# Editing a minibinder against a Chitiniphilus transcriptional regulator

The starting design was a helical minibinder of 75 residues, modelled with its second and third helices against a mostly helical patch of a transcriptional regulator from Chitiniphilus. All structures and changes in binding described here came from prediction, not experiment.

Target sequence, possibly one domain of the protein: MRYEMLNHMPELFRALGNIQHGKGQPADAESHMHYCMLQANGLAQRSGGGFILTERGEHLISRREADQARH

Starting binder: MTAEELTRAFERVWDRLLRVRPPSETAAKIMAAAGNTWLNAFEAALEAGDLATAEEKVREFRELVEYLERVYNGQ

Computed backbone of the complex, before any changes:
Amino acid sequence: MRYEMLNHMPELFRALGNIQHGKGQPADAESHMHYCMLQANGLAQRSGGGFILTERGEHLISRREADQARH
Amino acid sequence: MTAEELTRAFERVWDRLLRVRPPSETAAKIMAAAGNTWLNAFEAALEAGDLATAEEKVREFRELVEYLERVYNGQ
Repeated sequence: MRYEMLNHMPELFRALGNIQHGKGQPADAESHMHYCMLQANGLAQRSGGGFILTERGEHLISRREADQARH
Repeated sequence: MTAEELTRAFERVWDRLLRVRPPSETAAKIMAAAGNTWLNAFEAALEAGDLATAEEKVREFRELVEYLERVYNGQ
């Protein structure tokens, strides 16, 4: 499954990586909106007052990292 | 809730979003993108006949809009 929205909004991909690296509590309202957009797409979910990645979100970012490591 | 009741609930949240006052054009564009993302997710759930997911999307969207009201409208 391809997430074309992530290709058109690099901020969403950055948000995905931030959540992956333990920054699941958004620092401001714009980050909060980005995290919610990931939630709406099933890539993140609410946990402990912040956000964590879903299984789908983890799979998506792991695939992207593997692709980037091959350059 | 029925699909019609859920749609009206979603529309009420959408109307609240339209009255949020973002502090910049950048914030306004992100708000519009977030609203459209939630609308698409809600409509997809209804199209699939998944009323539980549709109700969850209304609740999640309401939580976002209430947050934005607090931080942008000064509540």

On binder helix 2, Ile30 lay against target Glu30, Met33 and His34, and Met31 also met target Met33. The binder's Ala33, Ala34 and Thr37 gathered around target Met37, while its Trp38 covered target Cys36, Gln39 and Ala40. On helix 3, the binder's Glu60 touched target Gln39, and its Leu64, Tyr67, Leu68 and Tyr72 lined a strip formed by target Ala29, His32, Met33 and Cys36.

Each variant was made from, and compared with, the best design so far, called the baseline. Edited residues always belong to the binder.

## 1. Thr26 to Asn

Changing Thr26 to Asn on helix 2 was expected to make little difference. Threonine had only grazed target Glu30, whereas the asparagine formed a hydrogen bond to it. An exposed hydrogen bond competes with water, which may explain why it brought no clear gain. Thr26 stayed.

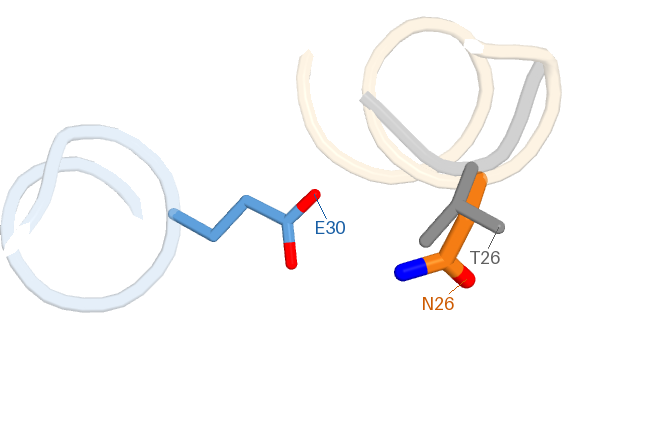
Thr26 to Asn beside target Glu30, with the old side chain in gray, the new one in orange and the target's residues in blue. These views use one predicted model apiece and draw its polar contacts as dashes; the description keeps to bonds found in a majority of the models.

## 2. Ala44 to Glu

Ala44 to Glu, further along helix 2, was expected neither to help nor to hurt. Neither side chain made lasting contact with the target, so the added negative charge apparently had no partner there. The edit was dropped.

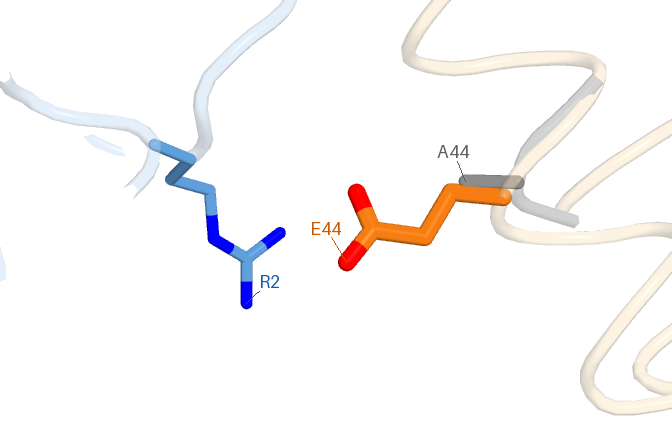
Ala44 to Glu, shown with target Arg2.

## 3. Leu39 to Arg

The edit Leu39 to Arg was expected to help, and this variant became the baseline. Neither residue at this helix 2 position touched the target consistently, so the contacts did not explain the gain. Arginine may simply suit a water-facing site better than hydrophobic leucine does.

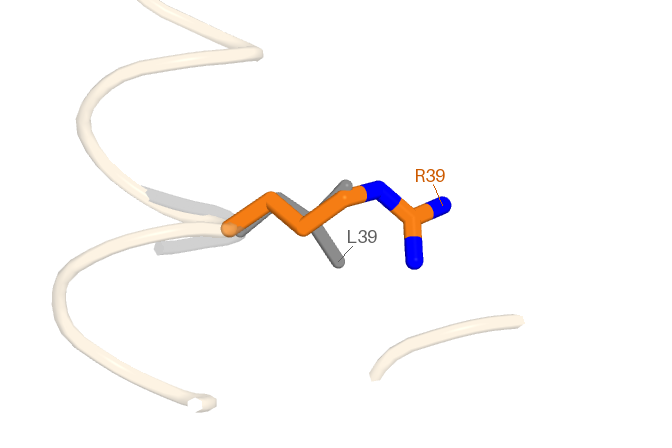
Leu39 to Arg, with no target residue near enough to be drawn.

## 4. Glu60 to Gln

On helix 3, Glu60 to Gln was expected to help and was carried forward with Arg39. Glutamate had rested against target Gln39, while glutamine only brushed it. Because the two side chains are nearly the same shape, the benefit plausibly came from removing a negative charge at the interface.

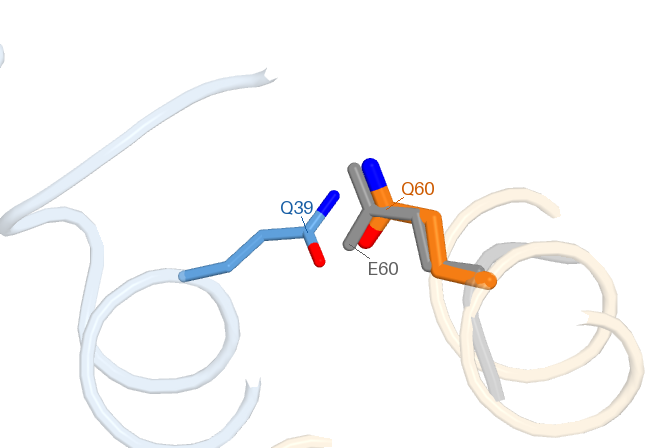
Glu60 to Gln next to target Gln39.

## 5. Thr37 to Ser

Thr37 to Ser on helix 2 was expected to leave binding about the same, and was not kept. Threonine had fitted against target Met5 and Met37. Serine, one methyl group smaller, only skimmed those two and target Ala40 and Asn41. Binder Trp38 also lost target Cys36, and binder Lys57 lost a hydrogen bond to the backbone of target Ala40. The interface seemed able to absorb this loosening.

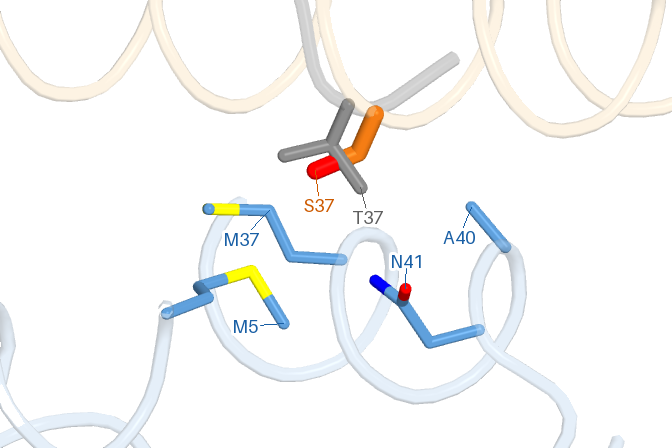
Thr37 to Ser among target Met5, Met37, Ala40 and Asn41.

## 6. Asn36 to Gln

No real change was expected from Asn36 to Gln. The edit lengthened an amide side chain on helix 2 by one carbon, but neither version held a contact with the target. The baseline stood.

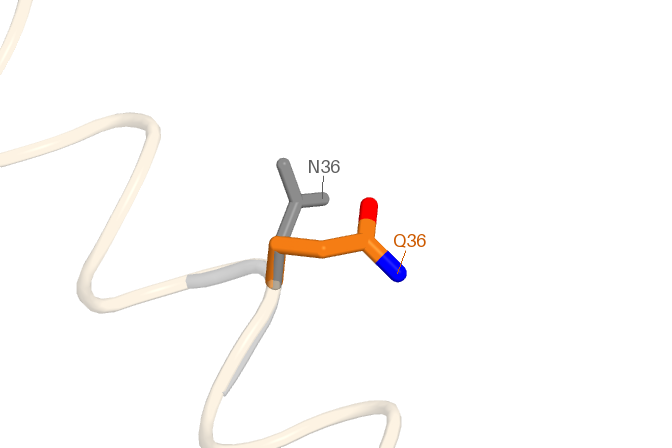
Asn36 to Gln, with no target residue close enough to show.

## 7. Ala41 to Trp

Ala41 to Trp was expected to hurt badly, and was rejected. This helix 2 alanine had sat against target Ala40, and with tryptophan the binder could no longer be placed reliably. Two alanines in contact leave little space between their helices, so the bulky indole ring probably did not fit.

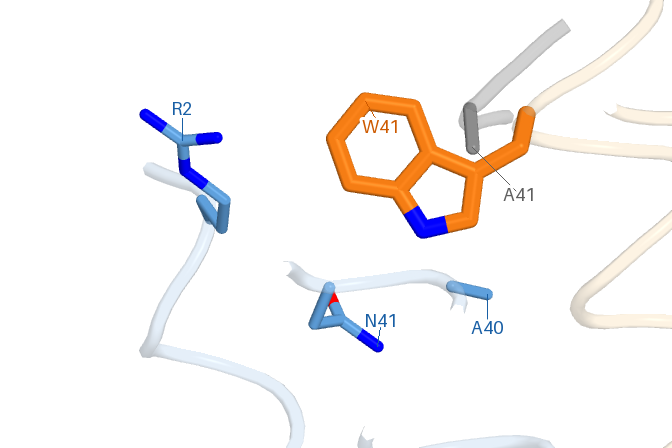
Ala41 to Trp, with target Arg2, Ala40 and Asn41.

## 8. Ile30 to Thr

The variant with Ile30 to Thr was expected to bind much like the baseline, which stayed in place. Threonine kept isoleucine's contacts with target Glu30 and Met33 but gave up target His34. It also hydrogen-bonded to target Glu30, as did the backbone of binder Ala27. The polar gains may have roughly balanced the lost packing.

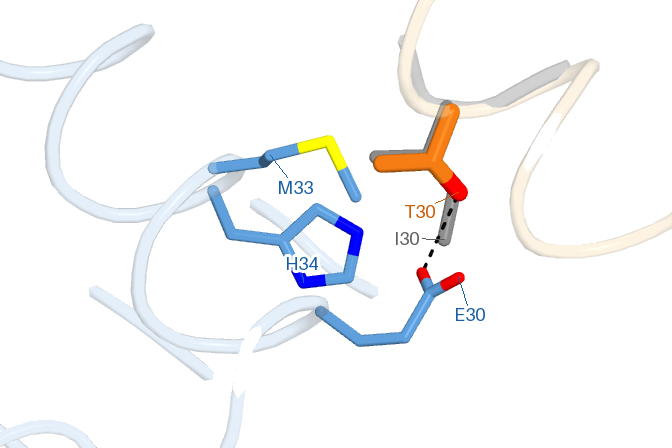
Ile30 to Thr against target Glu30, Met33 and His34.

## 9. Ser24 to Thr

Ser24 to Thr, in the loop before helix 2, was expected to be neutral. Both residues made only glancing contact with target Glu30, so the extra methyl group seemed to find nothing to cover. Serine remained.

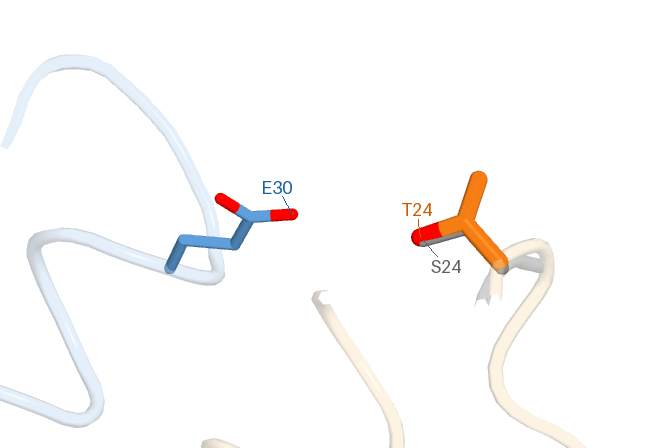
Ser24 to Thr near target Glu30.

## 10. Leu64 to Ala

Shortening Leu64 to Ala on helix 3 was expected to hurt greatly. Alanine still touched target Cys36, as leucine had, but binder Ala33 lost its contact with target Met37. A contact can persist while burying much less surface, and removing three carbons likely left a hollow in the hydrophobic interface. Leucine was retained.

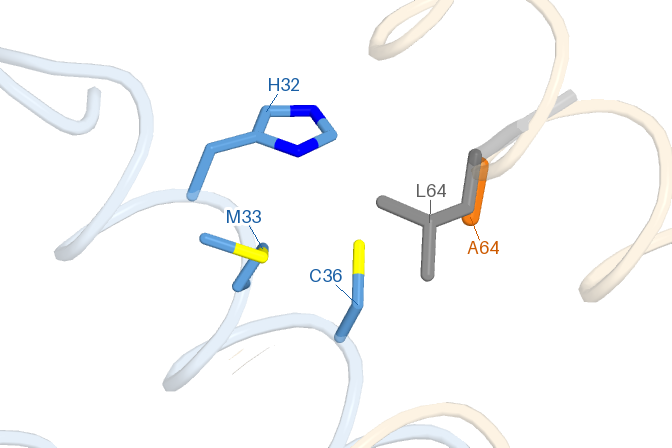
Leu64 to Ala facing target His32, Met33 and Cys36.

## 11. Ile30 to Ala, Ala34 to Ser and Tyr67 to Leu

Together, Ile30 to Ala, Ala34 to Ser and Tyr67 to Leu were expected to hurt severely, and none was kept. In the baseline, binder Ile30 had met target Glu30, Met33 and His34, binder Ala34 had met target Met37, and binder Tyr67 had met target Ala29 and His32. The variant gave no trustworthy bound arrangement. Shrinking two packing residues while putting a hydroxyl beside a methionine could have undermined the interface, but no single edit could be blamed.

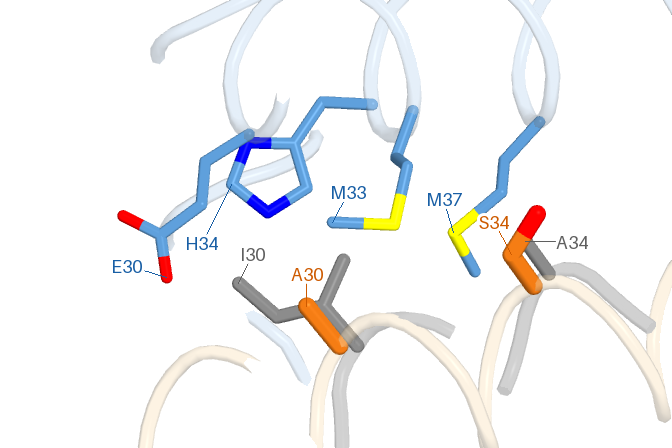
Ile30 to Ala and Ala34 to Ser, with target Glu30, Met33, His34 and Met37.

## 12. Thr37 to Phe

Thr37 to Phe was expected to have little effect, so threonine stayed. The ring kept target Met5 and Met37 and reached target Leu12 and Asn41, while binder Trp38 lost target Cys36. Since serine had also been tolerated, this position appeared to accept a wide range of sizes without rewarding extra bulk.

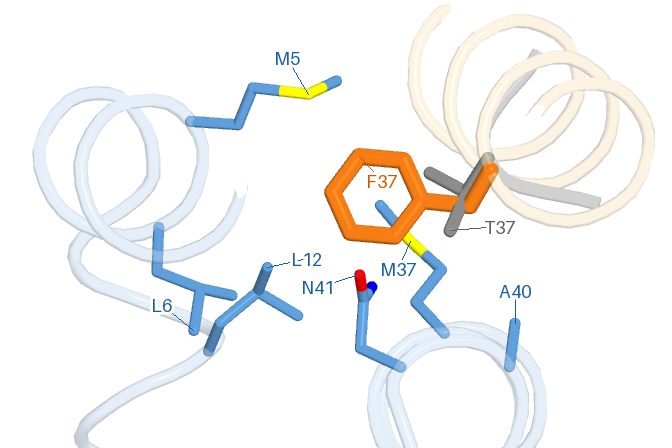
Thr37 to Phe amid target Met5, Leu6, Leu12, Met37, Ala40 and Asn41.

## 13. Ala34 to Val, Gln60 to Asn and Leu68 to Ile

Combining Ala34 to Val, Gln60 to Asn and Leu68 to Ile was expected to hurt a great deal, and the variant was discarded. Valine kept target Met37 and added target Met33, asparagine still brushed target Gln39, and isoleucine still met target Met33. Elsewhere, however, binder Trp38 lost target Cys36 and binder Ala41 lost target Ala40. Valine and isoleucine branch close to the backbone and may have nudged the helices out of their fit, although the three edits were never separated.

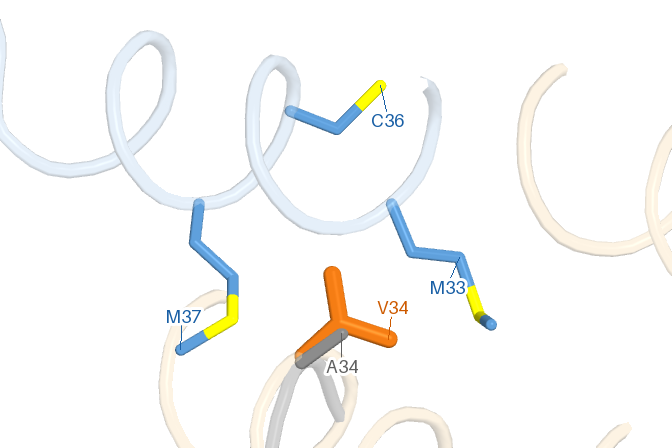
Ala34 to Val beside target Met33, Cys36 and Met37.

## 14. Ile30 to Thr, Asn36 to Gln and Trp38 to Phe

Ile30 to Thr, Asn36 to Gln and Trp38 to Phe were jointly expected to help, and all three entered the baseline. Threonine again traded contact with target His34 for a hydrogen bond to target Glu30, and glutamine remained without a steady partner. Phenylalanine kept tryptophan's contacts with target Cys36 and Ala40 but released target Gln39.

Binder Lys57 now hydrogen-bonded to the backbone of target Gln39 and leaned on target Ala40, while binder Leu64 gained target Met33. The binder's Ala33 and Ala41 lost target Met37 and Ala40, respectively. The smaller ring may have let helix 3 settle closer. However, although the other two edits had each been neutral, Trp38 to Phe was never tried alone, so the credit belonged to the combination.

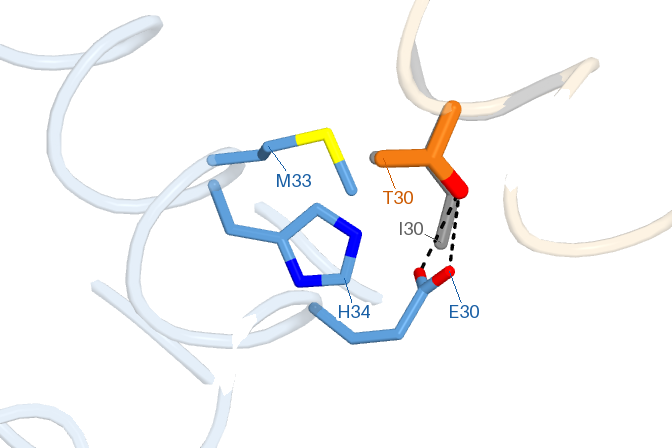
Ile30 to Thr, shown with target Glu30, Met33 and His34.

## 15. Leu64 to Arg

Leu64 to Arg was expected to hurt sharply and was set aside. Leucine had nestled against target Met33 and Cys36, whereas the arginine variant had no dependable placement on the target. Burying a charge among these sulfur-containing side chains would probably be costly. Alongside the alanine result, this suggested a need for both bulk and hydrophobicity.

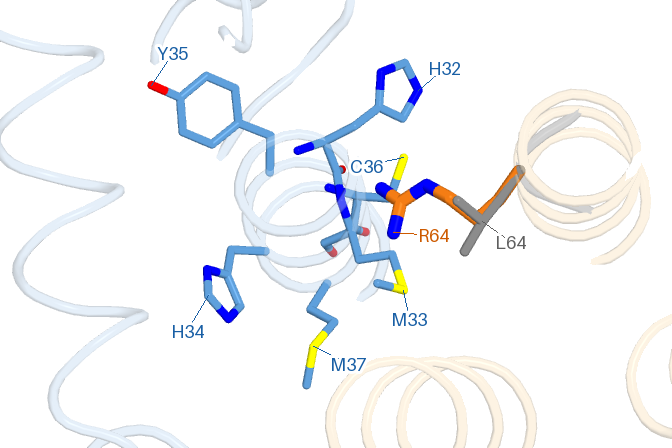
Leu64 to Arg laid onto the earlier design's pose, with target His32, Met33, His34, Tyr35, Cys36 and Met37.

## 16. Met31 to Trp

Enlarging Met31 to Trp on helix 2 was expected to hurt, so methionine stayed. Both residues touched target Met33, but with tryptophan, binder Thr30 lost its hydrogen bond and packing with target Glu30, and binder Lys57 no longer leaned on target Ala40. The rigid ring may have shifted the binder where flexible methionine could adapt.

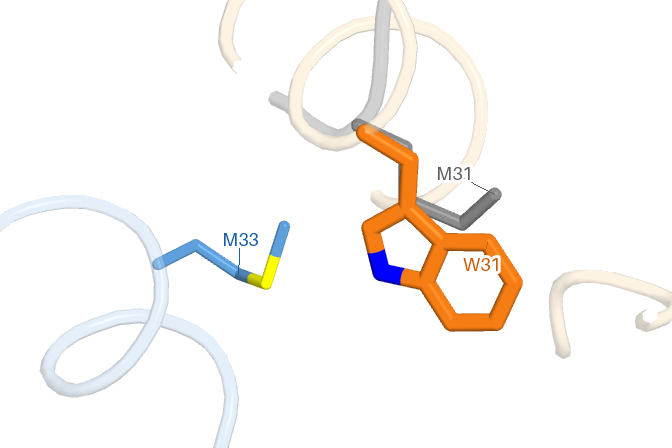
Met31 to Trp against target Met33.

## The best design and what the target wants

Variant 14 was the best overall and was predicted to bind far better than the starting design. It carried Ile30 to Thr, Asn36 to Gln, Trp38 to Phe, Leu39 to Arg and Glu60 to Gln.

Final binder: MTAEELTRAFERVWDRLLRVRPPSETAAKTMAAAGQTFRNAFEAALEAGDLATAEEKVRQFRELVEYLERVYNGQ

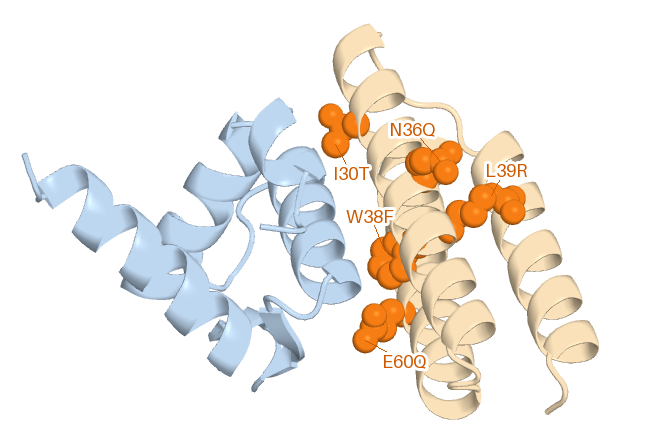
The whole final complex, with the target in pale blue, the binder in pale orange and side chains that differ from the start as orange spheres.

The predictions favored a closely fitted hydrophobic face over target Met33, Cys36, Met37 and Ala40. The binder supplied it through Met31, Ala34, Phe38, Leu64 and Leu68, with its Tyr67 and Tyr72 extending the cover to target Ala29. The clearest preference was for a sizeable nonpolar side chain at binder position 64.

Around that face, the favored design used polar groups: binder Thr30 bonded to target Glu30, and binder Lys57 to the backbone of target Gln39 and Ala40. Neutral glutamine was preferred to glutamate at binder position 60, and arginine to leucine at position 39, outside the contact surface. Binder positions 24, 26, 36, 37 and 44 were indifferent to the single edits tried.

On the binder, the predictions argued against alanine or arginine at position 64 and tryptophan at 31 or 41. They also suggested keeping alanine at 34, though its replacements were seen only alongside other edits.